# Fitting a helical minibinder to an EH domain

A small binder for this EH domain-containing protein from Protostomia faced a mixed surface, with hydrophobic side chains set among lysines, aspartates and exposed loop backbone. The problem was to cover the greasy parts without stripping water from polar groups and leaving them unpaired.

Target sequence: MSTLSHFSGAFDGVEDIASPFGYRKGEGIDAGYGEVDWICNRDRARTDPIFESLQPVDGKISGAAAKSELIKSKLPNNVLSKIWKLSDYDQDGFLDIEEFALAMHLINVKMDGNELPTALPLHLVPPCKRRAD

Starting binder, 70 residues: SWKNLSPTTQQEIRRRLDNLAFMAMFIENAIEELRRAGGRGAAAAEARAKIRWFTRLYRKYYNRIMELLQ

Computed backbone of the complex, before any changes:
Amino acid sequence: MSTLSHFSGAFDGVEDIASPFGYRKGEGIDAGYGEVDWICNRDRARTDPIFESLQPVDGKISGAAAKSELIKSKLPNNVLSKIWKLSDYDQDGFLDIEEFALAMHLINVKMDGNELPTALPLHLVPPCKRRAD
Amino acid sequence: SWKNLSPTTQQEIRRRLDNLAFMAMFIENAIEELRRAGGRGAAAAEARAKIRWFTRLYRKYYNRIMELLQ
């Protein structure tokens, strides 16, 4: 049954509550929703060495350096532009190590056949950038 | 001027220029999408939105370079 999920907002530990983006719980962009730890931390053992190999300056890699890694996914340019839009959270053209881990996670979401949203959901925003404005 | 900037600042500008080229690629691809769509319909509207978004980002990166050049 491919029913449309429709539920109120997120609660800790709730089953059957619709994800904020209409995916099944724990699938696609909603992976890690409601979890205590940032889902992208799970991949940091793999993505951190890649980040360091790109020779960051003051803890950041340029968009050009990030591009060299993103194109290895062989995803179409329109997908890569969306990943960049979502990952460069500060819109400064550089990625810190957490933003890079996020970009790599979004590649995996897309490689698994799932869609990317137009705006980054809160549970994927790097923890150090989750500030009320 | 360029010659009066430290080597560190010169390298920073070079990295940011590469970022401009990266944004220009996204803009060029979106322009081609607009042409293929014939300037009409949802695909054209999507392409125009991409052009606006990445042009704004391009200008933001460009302005930062100009600040570094003094």

Nothing was measured in the lab; every structure and outcome here was computed. Each design mutated the best binder so far, the parent, and was compared with it.

## E33R/Y61H

Binder Glu33, on helix 1, grazed target Asn78. Tyr61, on binder helix 2, hydrogen-bonded to target Asp88 and the Gly93 backbone and lay against Asp92. The double mutant was predicted to bind far better and became the parent.

Arg33 rested on target Asn78, while His61 bonded to the target's Asp92 backbone and met Phe94. Binder Asn29 and Lys50 gained bonds to the target's Asn78 backbone, though some packing elsewhere was lost. The helices may have seated better, but neither mutation alone could be credited.

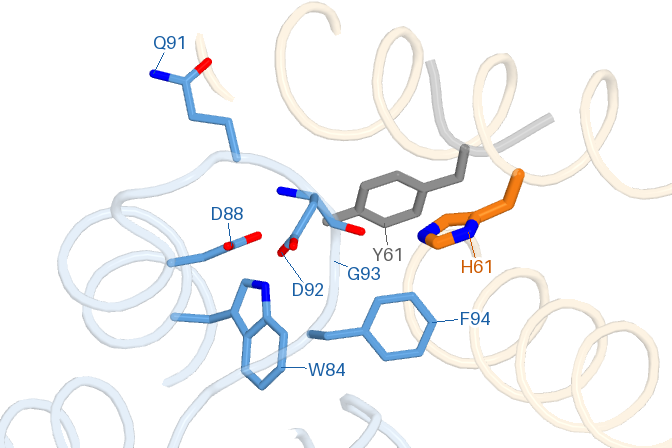
Y61H, with the old side chain gray, the new one orange, and target residues including Asp88, Asp92, Gly93 and Phe94 blue. Dashes in these pictures mark polar contacts in a single prediction; the text goes by what most predictions agree on, which may be fewer bonds.

## R15A

Arg15, on binder helix 1, lay across target Val57 and Phe94 and hydrogen-bonded to the target's Lys60 backbone. Predicted affinity decreased sharply with alanine. The methyl group only brushed target Ser62 and Phe94, probably too short to replace either the packing or the bond.

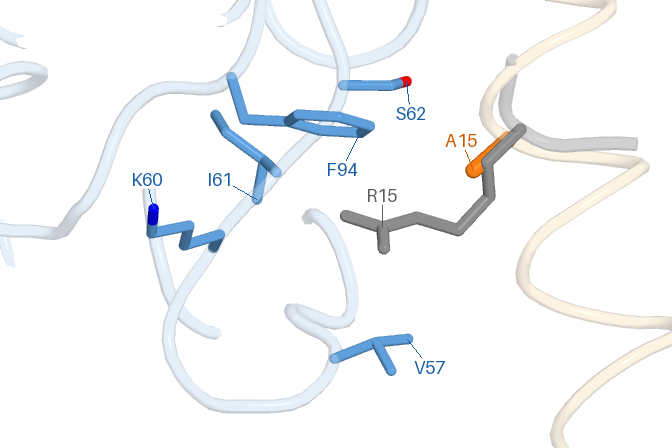
R15A beside target Val57, Lys60 and Phe94.

## W53F

On helix 2, binder Trp53 touched target Trp84, Lys85, Asp88 and Gln91. Phenylalanine was predicted to improve binding and was carried forward. It kept only the Lys85 and Gln91 contacts. The smaller ring may have fitted more easily, although the contacts alone did not explain the gain.

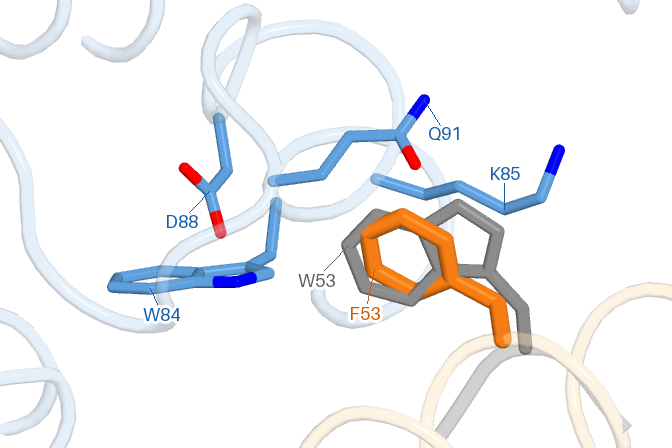
W53F with target Trp84, Lys85, Asp88 and Gln91.

## R15M/E46Y

Binder Arg15 held the target's Lys60 backbone, and Glu46, on helix 2, formed a salt bridge with target Lys82. This design was predicted to bind far worse. Met15 still covered target Val57 and Phe94, and Tyr46 touched target Lys82 and Thr118, but both polar links vanished, along with some packing by binder Lys50. Nonpolar contact apparently could not compensate.

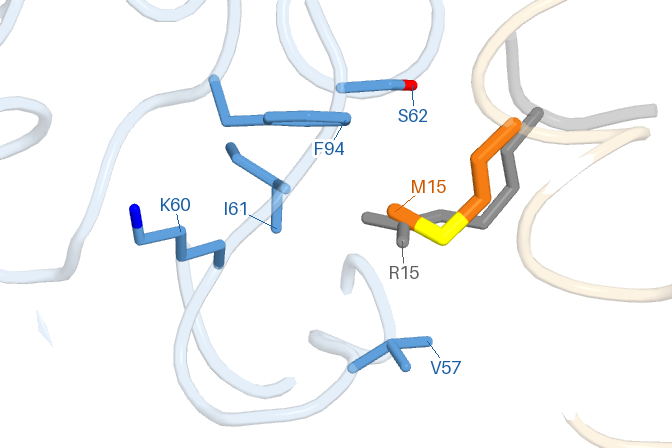
R15M near target Val57, Lys60 and Phe94.

## T8R

Binder Thr8, early in helix 1, had no consistent target partner. Arginine left predicted affinity about the same and was not kept. It formed a salt bridge with target Asp58, perhaps too exposed to water to add much.

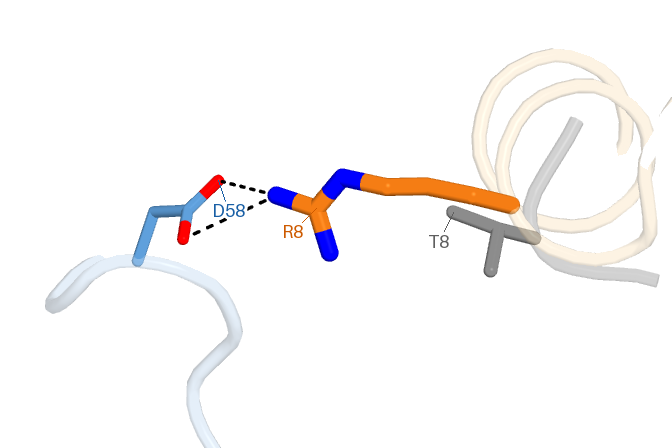
T8R and target Asp58.

## F26S/R33T

On binder helix 1, Phe26 sat against target Leu80, Ser81 and Trp84, and Arg33 against target Asn78. Together the mutations were predicted to impair binding severely. No reliable pose emerged, so losing the ring was a plausible but unseparated cause.

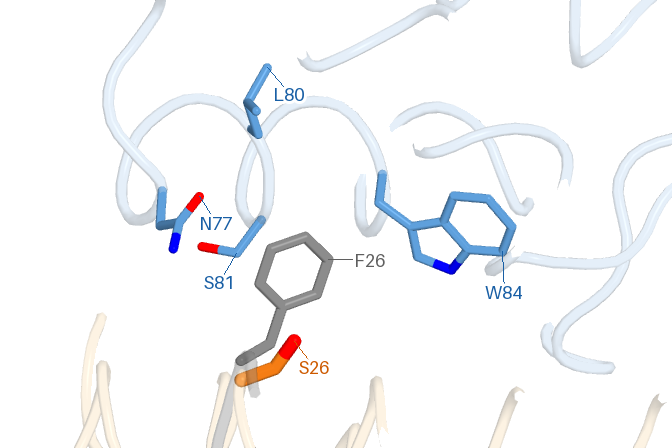
F26S superimposed on the parent's pose, with target Leu80, Ser81 and Trp84.

## F26I

Here isoleucine replaced the binder ring that spanned target Leu80, Ser81 and Trp84. Predicted affinity decreased greatly. Ile26 reached only Ser81, and binder Asn29 lost its hold on target Asn77 and Asn78. Hydrophobicity alone seemed insufficient without the ring's reach and flat shape.

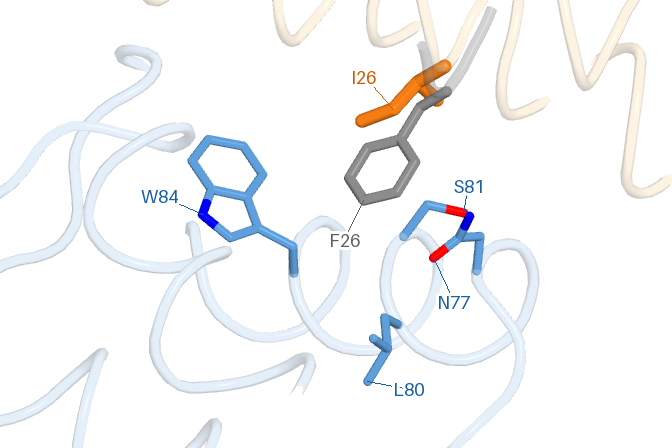
F26I among target Asn77, Leu80, Ser81 and Trp84.

## D18F

Binder Asp18, on helix 1, only skimmed target Ala64. With phenylalanine, the design was predicted to bind much worse, and it could not be placed with confidence. The ring may have lacked room, or the charge may have mattered; so light a contact gave little clue.

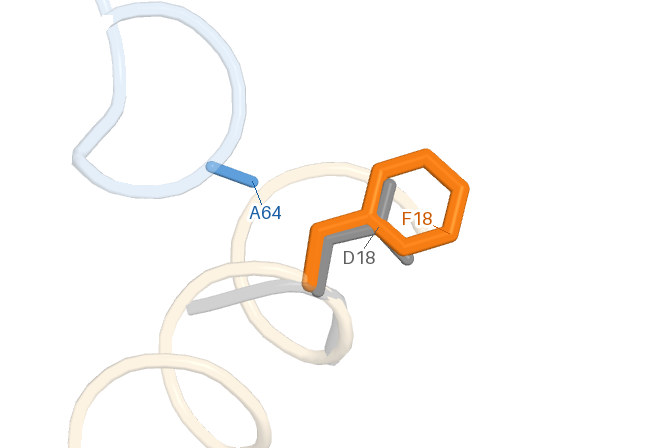
D18F overlaid on the parent's pose beside target Ala64.

## R33E/K50L

Binder Arg33 touched target Asn78. Lys50, on helix 2, hydrogen-bonded to target Ser81 and the Asn78 backbone and leaned on Lys82. Predicted binding hardly changed, and the parent stayed. Glu33 still met target Asn78, while Leu50 lay against target Ser81 and Lys85. Tolerance of the returning glutamate hinted that Y61H had mattered more in the earlier pair.

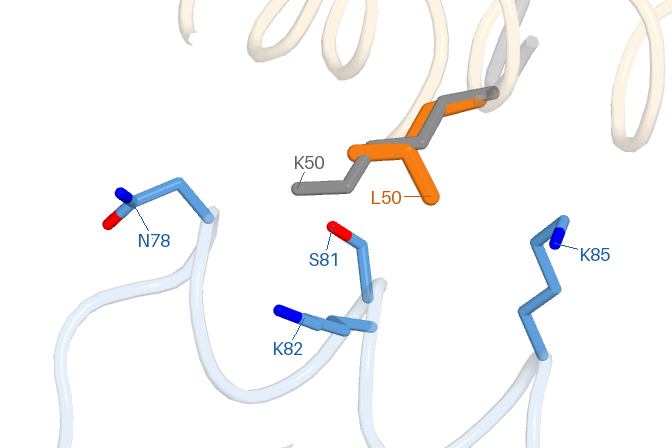
K50L with target Asn78, Ser81, Lys82 and Lys85.

## F26Y/K60I

Binder Phe26 contacted target Leu80, Ser81 and Trp84, and the binder's own Lys60, on helix 2, bonded to the target's Gln91 backbone. The pair was predicted to impair binding heavily, and no dependable pose was found. Burying a hydroxyl or losing the backbone bond could each have been costly.

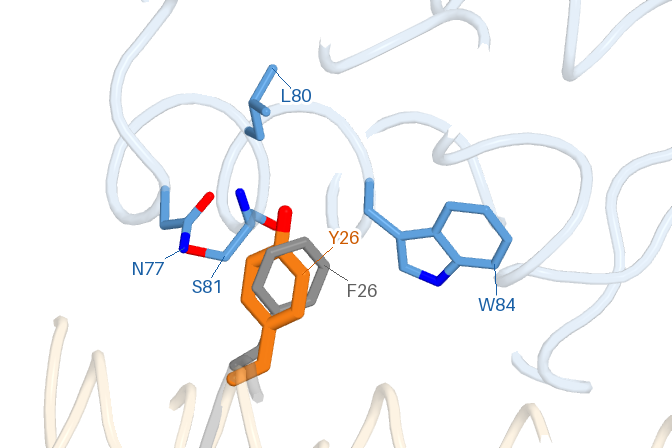
F26Y placed on the parent's pose, near target Leu80, Ser81 and Trp84.

## A49W/F54M

On binder helix 2, Ala49 just reached target Lys85, and Phe54 pressed against target Ser81 and Trp84. Predicted affinity decreased steeply, and the binder's placement became uncertain. Crowding by tryptophan, loss of the Phe54 ring, or both might have been responsible.

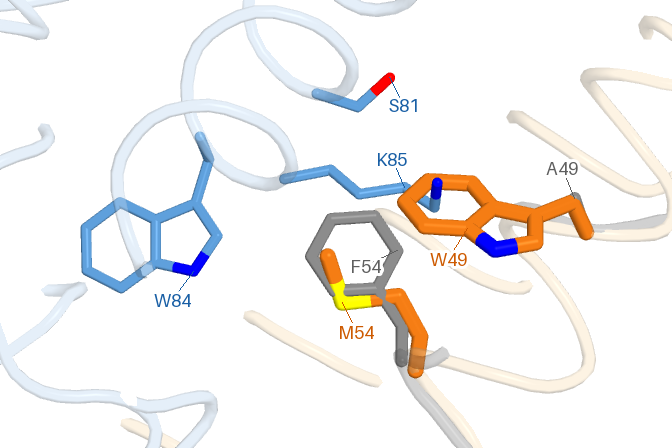
A49W/F54M mapped onto the parent's pose, with target Ser81, Trp84 and Lys85.

## K3E

Binder Lys3 lay in a loop without lasting target contact. Reversing its charge was predicted to leave binding essentially unchanged, and the parent was retained. Glutamate found no partner either, presumably being too far from the interface.

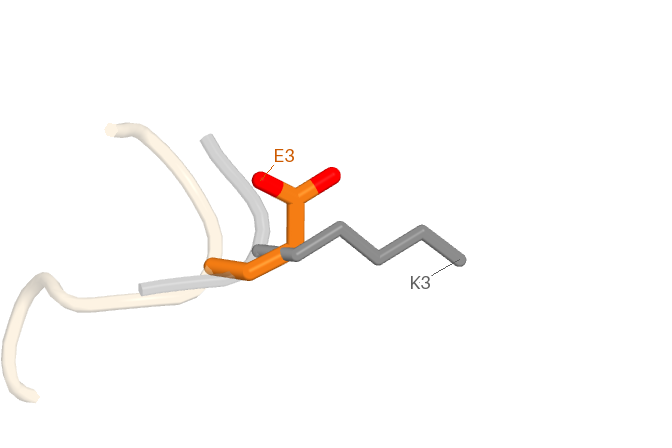
K3E, with no target residue close enough to draw.

## R15G/M23A

Binder Arg15 engaged target Val57, Lys60 and Phe94, while Met23, further along helix 1, touched target Gly93. The design was predicted to bind far worse and gave no trustworthy pose. This matched the other Arg15 replacements, though glycine may also have loosened the helix, and Ala23 may have contributed.

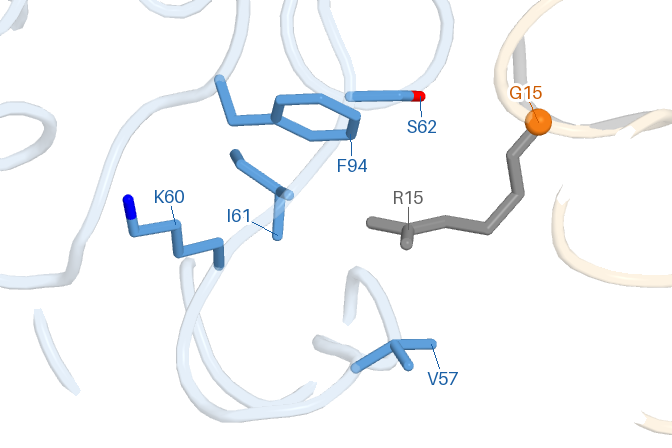
R15G beside target Val57, Lys60 and Phe94.

## F22M

Phe22, on binder helix 1, nestled among target Gly63, Lys67 and Trp84. Predicted affinity held roughly level with methionine, which was not adopted. Met22 kept the same partners, suggesting that a flexible hydrophobic chain could fill this space.

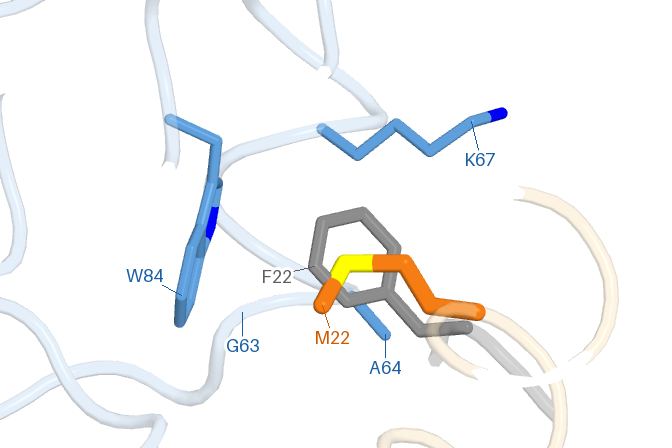
F22M among target Gly63, Ala64, Lys67 and Trp84.

## K50L

Binder Lys50, bonded to target Ser81 and the Asn78 backbone, was now mutated alone. The design was predicted to bind about as well as the parent, which remained. Leucine lost both bonds but lay against target Ser81 and Lys85, so packing may have offset the loss, or the bonds were worth little.

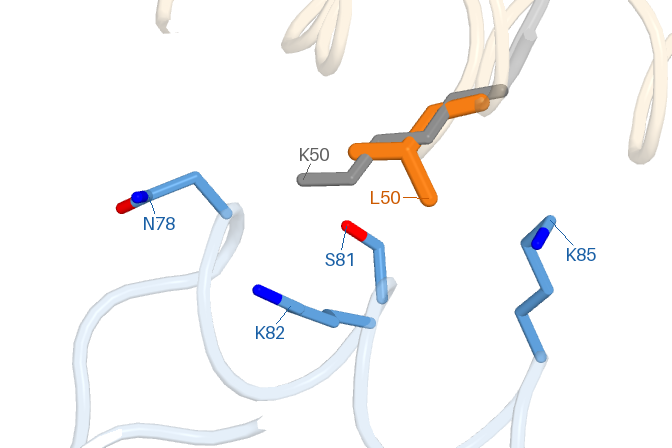
K50L near target Asn78, Ser81, Lys82 and Lys85.

## R33Y/F53L

Binder Arg33 rested on target Asn78, and Phe53 on target Lys85 and Gln91. A large decrease in predicted affinity followed. Tyr33 made only glancing contact with Asn78, while Leu53 kept both partners. These modest shifts did not explain the loss or show which mutation caused it.

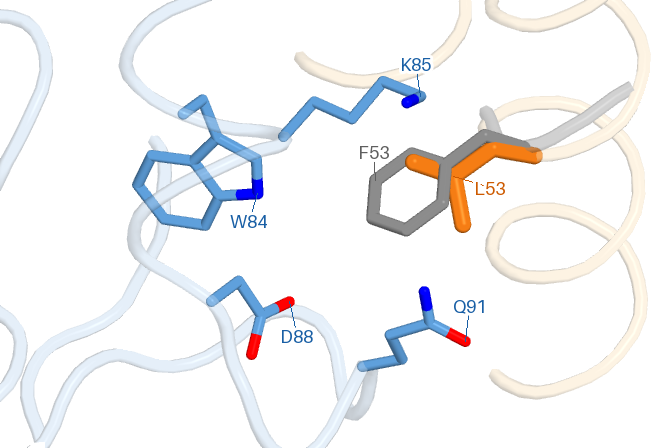
F53L with target Trp84, Lys85, Asp88 and Gln91.

## M23F

Binder Met23 lay against target Gly93. With phenylalanine, the design was predicted to bind better and became the parent. Phe23 still covered Gly93; binder Phe22 gained target Ala64, and binder Phe26 exchanged target Trp84 for Asn77. Glycine leaves its backbone accessible, and a rigid, flat ring probably suited that surface better than a flexible chain.

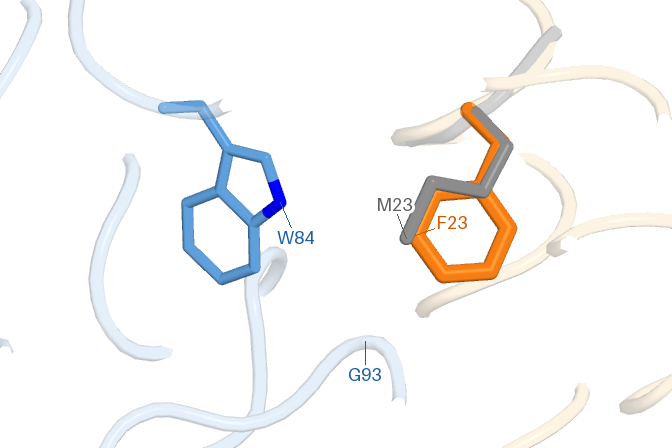
M23F beside target Trp84 and Gly93.

## Q11T/H61K

In this parent, binder Gln11 on helix 1 brushed target Val57, and His61 only lightly touched target Asp92, Gly93 and Phe94. The mutations were predicted to impair binding greatly. Thr11 had no stable contact, yet Lys61 bonded to the target's Asp92 backbone and met Phe94. The contacts offered no clear explanation.

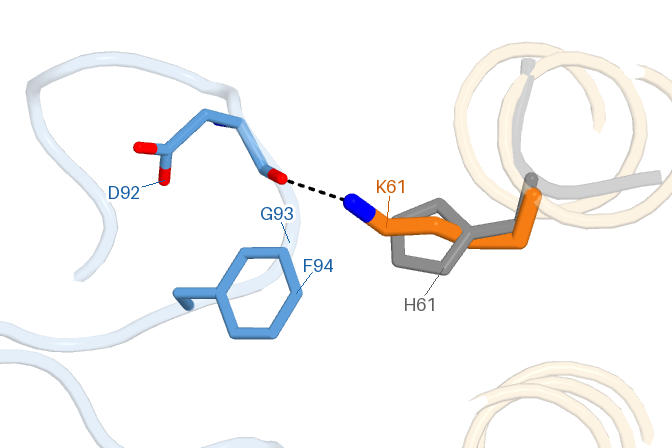
H61K with target Asp92, Gly93 and Phe94.

## E33R/Y61H/W53F/M23F and what the target wants

The best design carried these four mutations and was predicted to bind far better than the start, with a confidently modelled interface.

Final sequence: SWKNLSPTTQQEIRRRLDNLAFFAMFIENAIERLRRAGGRGAAAAEARAKIRFFTRLYRKHYNRIMELLQ

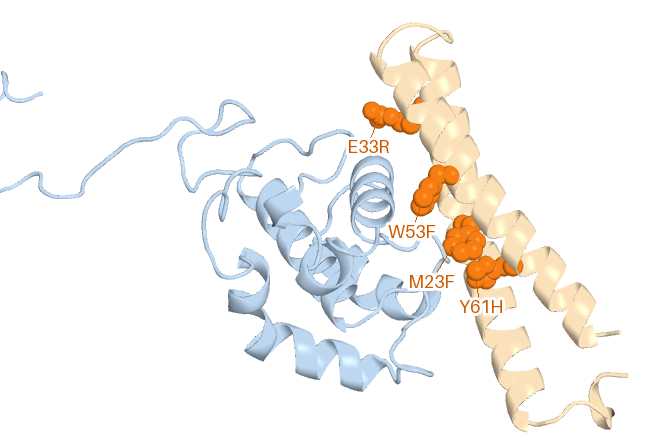
The final complex, with the target pale blue, the binder pale orange and the side chains changed from the start as orange spheres.

The predictions favored a hydrophobic centre on the binder: Phe22 and Phe54 against target Trp84, Phe23 over target Gly93, and Phe26 by target Leu80 and Ser81. Binder position 22 accepted methionine, whereas isoleucine could not replace Phe26. Phenylalanine also outdid tryptophan at binder position 53.

Around that centre, they favored polar side chains that reached target backbone, notably Arg15 at target Lys60. Binder Asn19 and Asn29 made similar bonds but were never varied, and His61 was supported only as part of a pair. Binder positions 3, 8 and 50 tolerated the substitutions tried, without predicted gain.

The predictions argued against removing Arg15, replacing Phe26 or putting a bulky ring at binder position 18. Changes to binder Glu46, Ala49, Phe54 and Lys60, like Q11T/H61K and R33Y/F53L, also deserved caution, though their predicted losses came only in double mutants.